# Reshaping a nanobody against a DUF5666 protein

The starting design was a nanobody (VHH) that lay against its target, a DUF5666 domain-containing protein from Pseudomonadota, using one face of its framework as well as its CDR loops. All structures and shifts in binding described here came from computation, not measurement.

Target sequence: MPTRSIRSLLAPRSLASTLVCLALASVAWAHHGWSSYDANKVMKFDAELAQVRYRNPHAEVEVDYGGKRWLVILAPIRRMESRGLPSDALEVGKTVTIEGYPRSDGTAELRAERITVDGKTIELR

Starting nanobody: QVQLQESGGGLVQAGGSLRLSCKASGITISRYEVTWYRQAPGKERELVALIDPDGSINTVDSVKGRFTISRDNVQNTVYLEMNNLKPEDTAVYYCNAKTPNDEDDYWGQGTQVTVSS

Modelled complex:
């Protein structure tokens, strides 16, 4: 009866591989969640736009602040447009006020809660 | 039609407790980042607590230990359990649901919390 024992021992391993893949996908997705920013370390500052990326899934800008280059996460294009921030509202060299939360892991990346452009404050959430 | 409906606000004495509910319809709430915000008169809206689809939580220090966010996927509801309430917690509380990529954005109409001294 050795062939029946061999077959039963081989079957369980494929299910374990599937579970590992699902767990890794879940972890990867969680790293894009807003809980990876520290809402207790609110930053608010003026900075000159060094880069502007006006595209989905969200607009982004880069600024120099505190001796670092910061990636600033804004909002999806539809929300940007509906709230008065079309593509020409954000130009390299323009000074804006940014308020947001930094990454908890110390990465120089900020989730902006609001931005002030030309004296007008826009809520980004 | 997507709706977020807050409930559970009201008038409570300092030291009291309330539980806010954010019941969703038209979406599956567990797929969303859900955030409780509050806004007192004359102040900017401020984040209070959030829960991600994977269950990760972030709570601001001013309410940590007093407020607890949680989710019931069967009831399609997110809660804010508020204990040891202080007059400075007086505000309109809003729930907000966003996908992690921030494309969808839904807001409730708010529920008033008033804490008397």
């Amino acid at each position: 009866m050795p062939t029946r024992s061999i077959r039963s021992l081989l079957a369980p391993r494929s299910l374990a591989s599937t579970l590992v893949c699902l767990a890794l996908a879940s972890v990867a997705w969680a790293h894009h969640g807003w809980s990876s920013y520290d809402a207790n370390k609110v930053m608010k500052f003026d900075a000159e736009l060094a880069q502007v990326r006006y595209r989905n899934p969200h607009a982004e800008v880069e600024v120099d602040y505190g001796g670092k280059r910061w990636l600033v996460i804004l909002a999806p294009i539809r929300r940007m447009e509906s709230r008065g921030l079309p593509s020409d509202a954000l130009e390299v060299g323009k000074t804006v006020t940014i308020e947001g939360y930094p990454r908890s892991d110390g990465t120089a990346e900020l989730r902006a809660e609001r931005i002030t452009v030309d004296g007008k404050t826009i809520e980004l959430r | 039609q997507v709706q977020l409906q807050e409930s559970g606000g009201g008038l409570v004495q300092a030291g009291g407790s309330l539980r806010l509910s954010c019941k969703a319809s038209g979406i599956t709430i567990s797929r969303y980042e859900v955030t409780w915000y509050r806004q007192a008169p004359g102040k900017e809206r401020e984040l209070v607590a959030l829960i991600d689809p994977d269950g990760s939580i972030n709570t601001v220090d001013s309410v940590k230990g007093r407020f607890t966010i949680s989710r019931d996927n069967v009831q399609n509801t997110v809660y804010l359990e508020m204990n040891n309430l202080k007059p400075e917690d007086t505000a309109v509380y809003y729930c907000n649901a966003k996908t992690p990529n921030d494309e969808d954005d839904y807001w409730g109409q708010g529920t008033q919390v008033t804490v008397s001294s």

Residues are numbered sequentially along each chain, not by an antibody scheme. In the nanobody's framework, Y37, E44 and D61 met target E113, R114 and N40, respectively. CDR1 and CDR2 gathered around target W34 and S35, while CDR3 faced target R79, R83 and R125. Each new design was made from the best so far, the incumbent, and compared with it.

## Around the target's W34 and S35

The first design carried N58H in CDR2, where the asparagine had hydrogen-bonded to the backbone of target Y37. The change was predicted to impair binding. No reliable pose emerged, so a poor fit of the histidine ring was only a possibility.

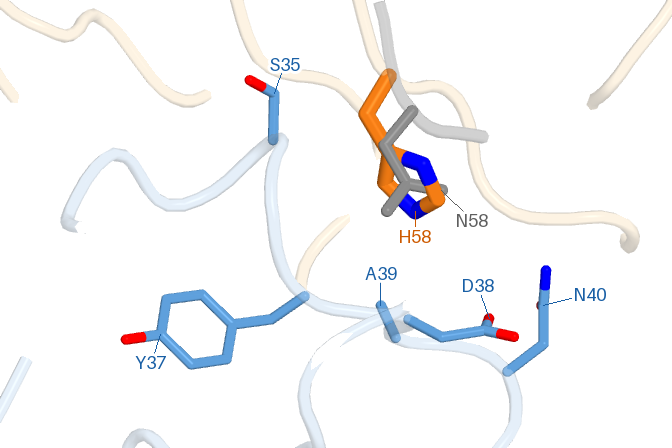
N58H is shown near target S35, Y37 and A39, with the old side chain gray, the new one orange and the target's residues blue. The close-ups each come from a single predicted structure, whose polar contacts are dashed; some don't hold up in repeat predictions, and the text doesn't count them.

R31Y and D52E came together. R31 in CDR1 had no steady contact, whereas D52 in CDR2 rested against target G33 and hydrogen-bonded to target S35. The pair was predicted to impair binding and left the pose uncertain. The longer glutamate may have overshot the serine, though neither change was tested alone.

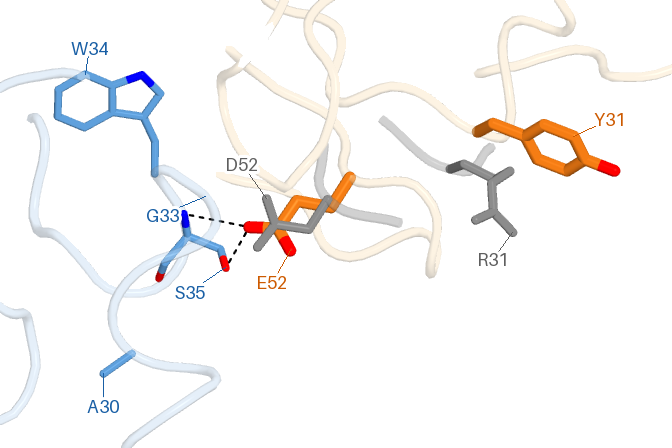
D52E and R31Y are shown with target G33, W34 and S35.

E33D shortened a CDR1 side chain that had packed against target W34, hydrogen-bonded to it and formed a salt bridge with target R111. Predicted binding was impaired, and the complex could not be modelled with confidence. Since the charge was unchanged, reach probably mattered.

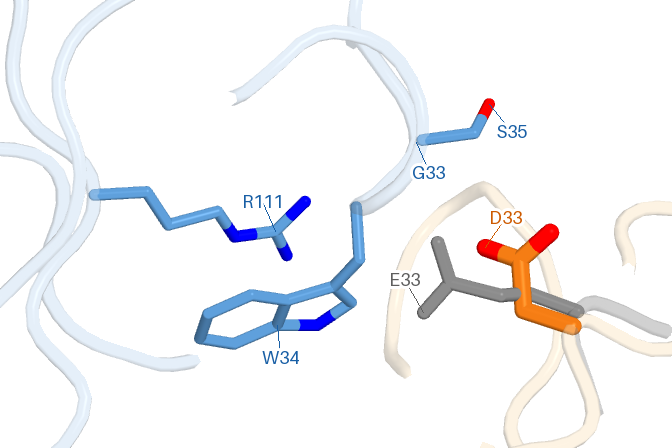
E33D is shown beside target W34 and R111.

L50W replaced a CDR2 leucine lying against target W34 and S35. This was predicted to impair binding. There was no dependable pose, but tryptophan may have been too bulky for the space.

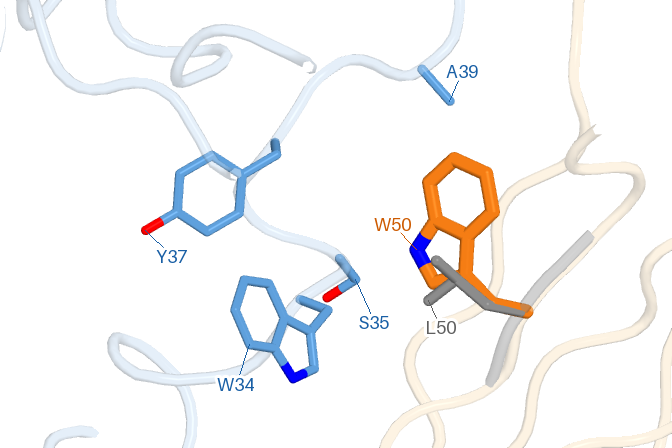
L50W, laid onto the incumbent's pose, is shown near target W34 and S35.

## The edges of CDR2 and CDR3

D54W and D104H replaced a CDR2 aspartate with no steady contact and a CDR3 aspartate that grazed target R79. Together they were predicted to impair binding. The pose was unresolved, although losing negative charge could have been costly against an arginine-rich site.

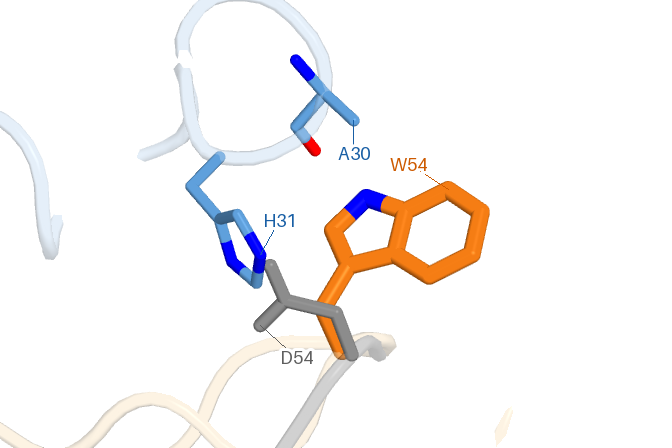
D54W is shown near target A30 and H31.

The next design combined P53S, S56Y, N58L and P100M. P53 had no regular partner, S56 and P100 brushed target S35 and H32, respectively, and N58 bonded to the backbone of target Y37. The prediction was impaired binding. With no trustworthy pose, the loss could not be traced to any one change.

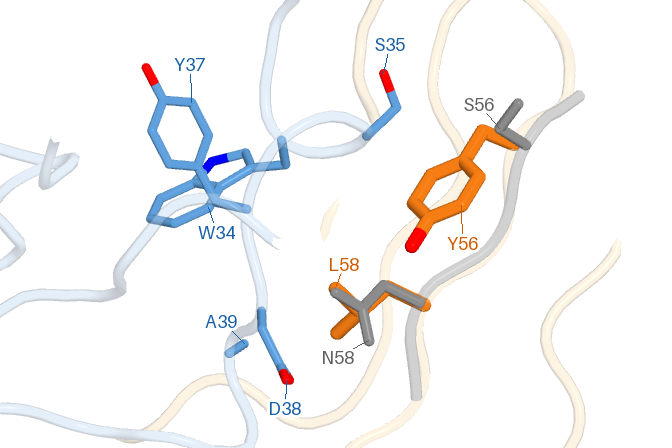
N58L and S56Y are shown with target S35 and Y37.

D102S removed a CDR3 carboxylate that had formed salt bridges with target R79 and R125, at a position whose backbone also bonded to that R79. It was predicted to impair binding. The nanobody could not be placed reliably, but lost charge pairing was a plausible cause.

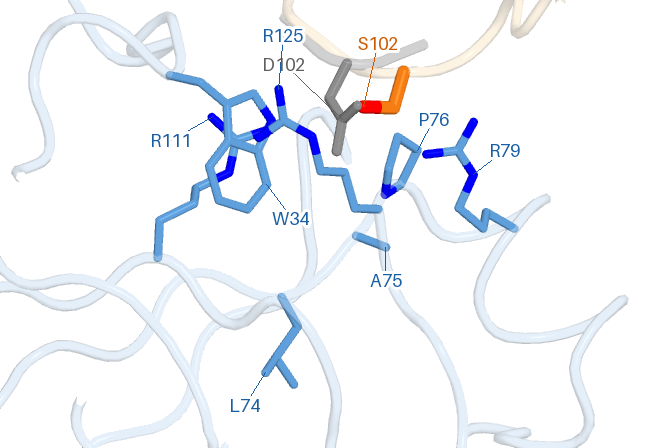
D102S is shown near target P76, R79 and R125.

D102K reversed the charge of the same partner of target R79 and R125. This too was predicted to impair binding, again without a settled pose. Taken together, serine and lysine suggested that this incumbent needed an acid near those arginines.

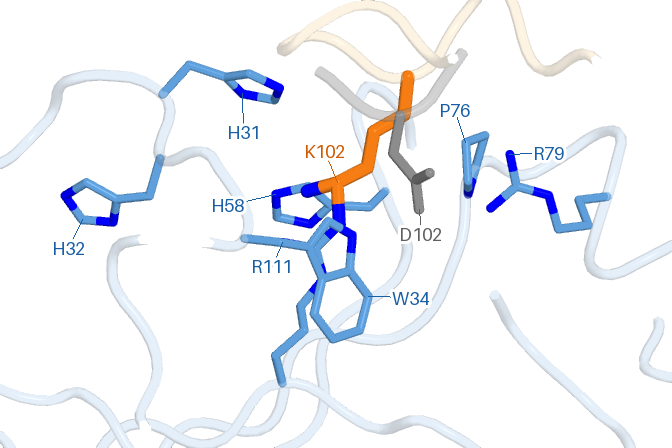
D102K is shown near target P76, R79 and R111.

D54Y put an aromatic ring in place of the CDR2 aspartate that lacked a steady contact. Modelled binding was impaired, and the pose was doubtful. The contacts offered no explanation.

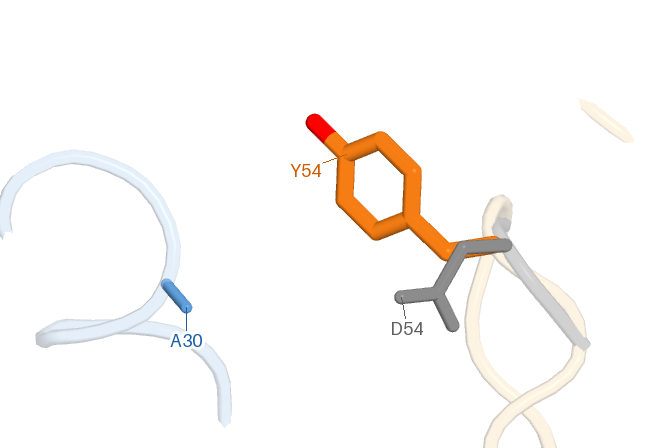
D54Y is shown beside target A30.

## CDR3 and the target's arginines

D105S replaced a CDR3 aspartate that had formed salt bridges with target R79 and R83. The change was predicted to improve binding, and this design became the incumbent. Serine only skimmed target R79, and the nanobody's K98 no longer packed against target R125. These losses did not explain the gain, but they showed that a modelled salt bridge need not be worth keeping.

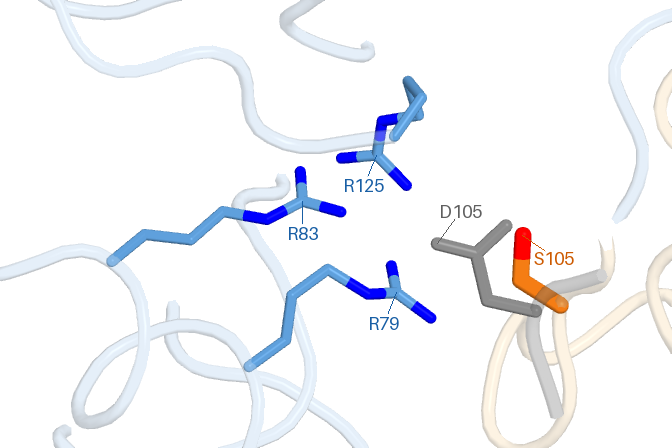
D105S is shown with target R79, R83 and R125.

K98E reversed the charge of a CDR3 lysine that now lay in marginal contact with target W34, R111 and R125. Predicted binding improved, and the change was carried forward. The glutamate hydrogen-bonded to target W34 and formed salt bridges with target R79, R111 and R125. It had probably turned repulsion within a cluster of positive charges into attraction.

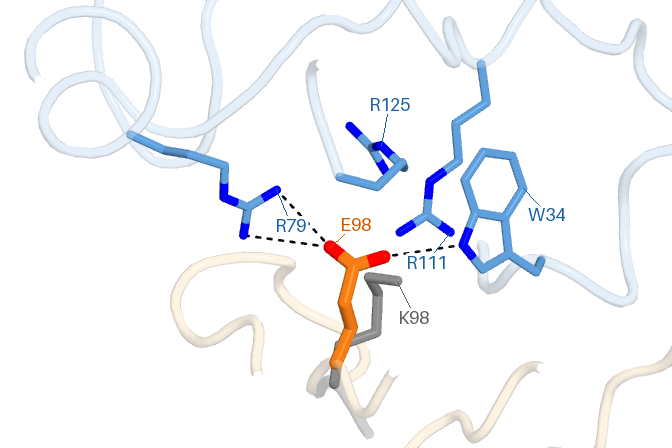
K98E is shown among target W34, R79, R111 and R125.

## The loops facing the target's S35 and P76

T35V, S56Y, N58S and P100S were introduced together. In the incumbent, N58 packed against target S35 and bonded to its backbone, while T35, S56 and P100 lightly touched target W34, S35 and H32, respectively. The combination was predicted to impair binding. V35 settled against target W34 and Y56 against target S35, but S58 lost steady contact and S100 remained peripheral. The added packing may not have repaid the loss at position 58, though the changes were not separated.

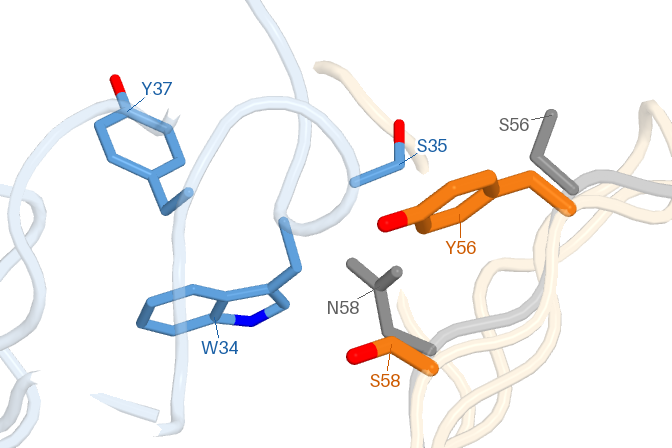
N58S and S56Y are shown with target W34, S35 and Y37.

In CDR3, N101D and E103P replaced an asparagine that grazed target P57 and a glutamate that leaned on target P76. The pair was predicted to improve binding and gave a new incumbent. D101 had no steady contact, while P103 kept the packing and made a backbone hydrogen bond to target R79, as D102 lost its own. S105 gained a hydrogen bond to target R83. Proline may have stiffened the loop in a useful shape, but its share of the gain was unknown.

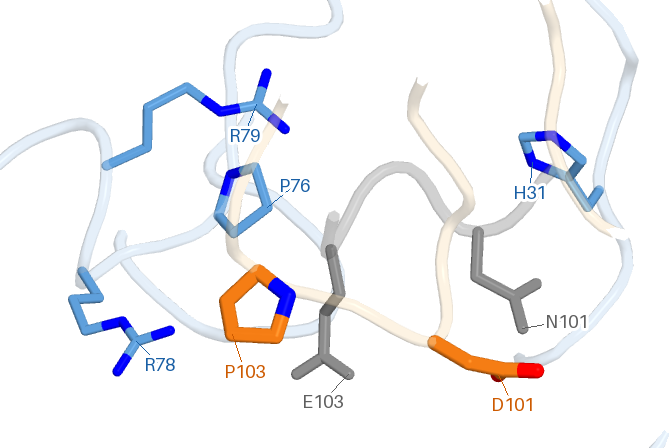
E103P and N101D are shown with target P76, R78 and R79.

Another design combined R31I, N58I, T99V and D102F. R31 and T99 had no lasting contacts, N58 lay against target S35 and bonded to the backbone of target Y37, and D102 by now only brushed target P76 and R79. Binding was predicted to improve, and all four changes were kept. I31 and V99 still lacked steady partners, I58 packed against target S35, and the F102 backbone bonded to target R79. Elsewhere, D101 settled against target P57 and H58 and hydrogen-bonded to the histidine, while D52 lost its contacts with target G33 and the neighbouring backbone. No single change could be credited. The acid at position 102 had perhaps become dispensable because E98 now paired with its former partners.

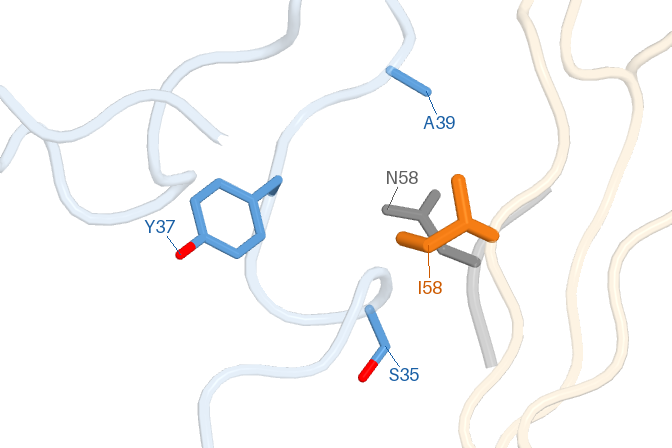
N58I is shown near target S35, Y37 and A39.

## Along the CDR3 loop

E98N, D101L, P103E and S105L altered CDR3 together. E98 had engaged target W34 and the arginine cluster, D101 had met target P57 and H58, the P103 backbone had bonded to target R79, and S105 had only skirted the arginines. This design was predicted to impair binding severely. N98 made just glancing contact with target R79 and R111, and the framework lost the packing of L47 against target Y101 and the bond from W107 to target R125. New contacts did not compensate: L101 lay against target H32 and H58, E103 paired with target R78, and L105 lay against target R79 and R125. Losing the charge at position 98 was a likely contributor, though it was not isolated.

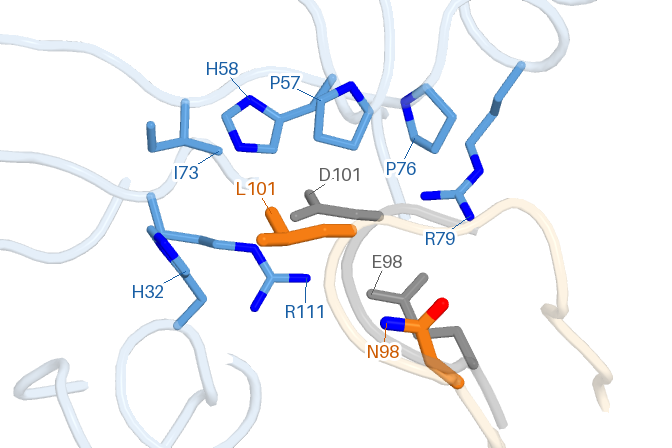
D101L and E98N are shown with target H32, H58, R79 and R111.

P100Y replaced a proline resting on target G33. The change was predicted to impair binding, even though tyrosine kept that contact and also reached target H58 and R111. Proline's small size or rigid backbone may have been worth more than the extra packing.

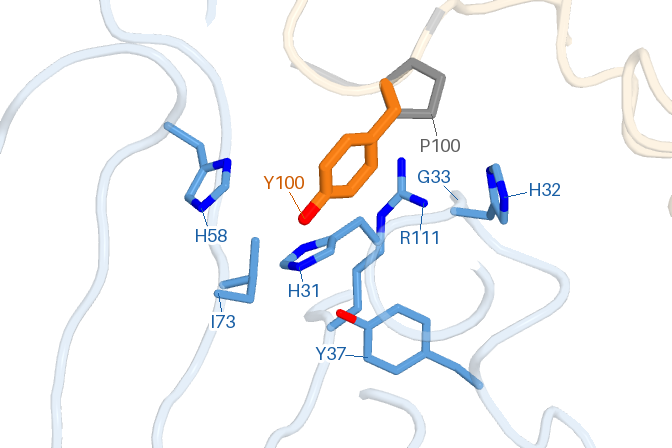
P100Y is shown near target G33, H58 and R111.

P103Y exchanged the proline whose backbone bonded to target R79. Predicted binding was impaired. Tyrosine preserved the bond and added packing against target R78, so the contacts did not account for the loss; a more flexible loop was one possible cause.

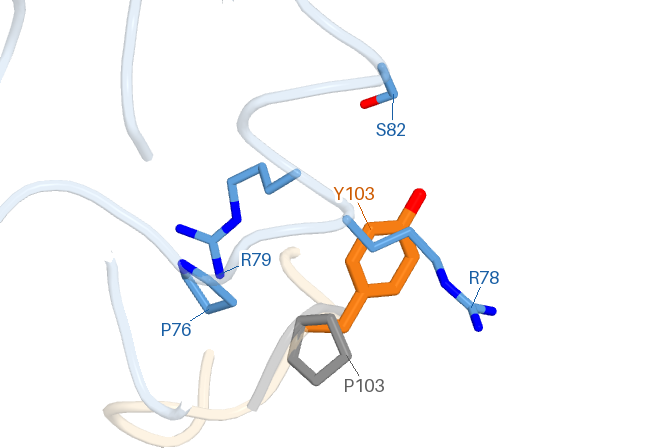
P103Y is shown near target P76, R78 and R79.

E98R replaced the glutamate that bonded to target W34 and paired with target R79, R111 and R125. It was predicted to impair binding greatly, and no credible pose remained. Repulsion among arginines was the likely reason, consistent with the poorer showing of lysine at this position.

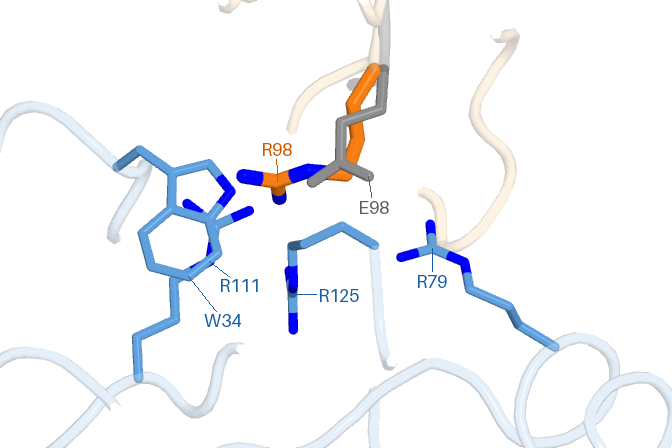
E98R, laid onto the incumbent's pose, is shown among target W34, R79, R111 and R125.

## The whole interface

The best design carried R31I, N58I, K98E, T99V, N101D, D102F, E103P and D105S. It was predicted to bind far better than the starting nanobody, and its interface was modelled with confidence.

Final nanobody: QVQLQESGGGLVQAGGSLRLSCKASGITISIYEVTWYRQAPGKERELVALIDPDGSIITVDSVKGRFTISRDNVQNTVYLEMNNLKPEDTAVYYCNAEVPDFPDSYWGQGTQVTVSS

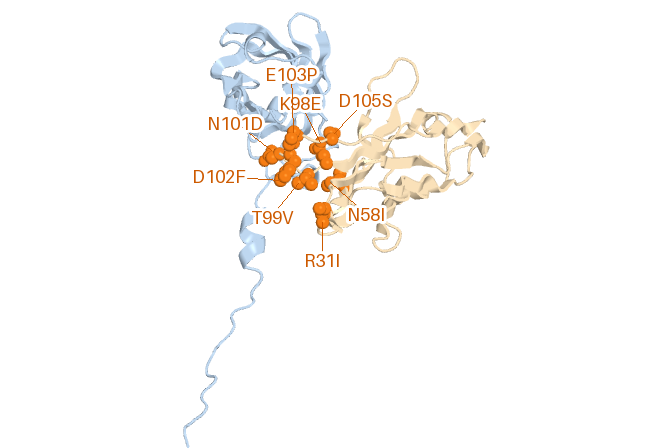
The final complex is shown with the target pale blue, the nanobody pale orange and the side chains that differ from the start as orange spheres.

The predictions favored a binder with glutamates at positions 33 and 98, both reaching target W34 and R111, and the latter also pairing with target R79 and R125. Around target S35 they favored leucine over tryptophan at binder position 50, with D52 and I58 alongside, although those two were never assessed in isolation. In CDR3 they preferred proline to tyrosine at 100 and 103, and serine to aspartate at 105, while D101 met target H58. Framework residues Y37, E44, R45, L47, D61 and W107 supplied the rest of the interface and were never varied.

The predictions argued against a positive charge at binder position 98, a shorter acid at 33, aromatic rings at 50 or 54, and removing the acid at 102 before another served the same arginines. On this target, well-placed negative charge appeared to count for more than added contact alone.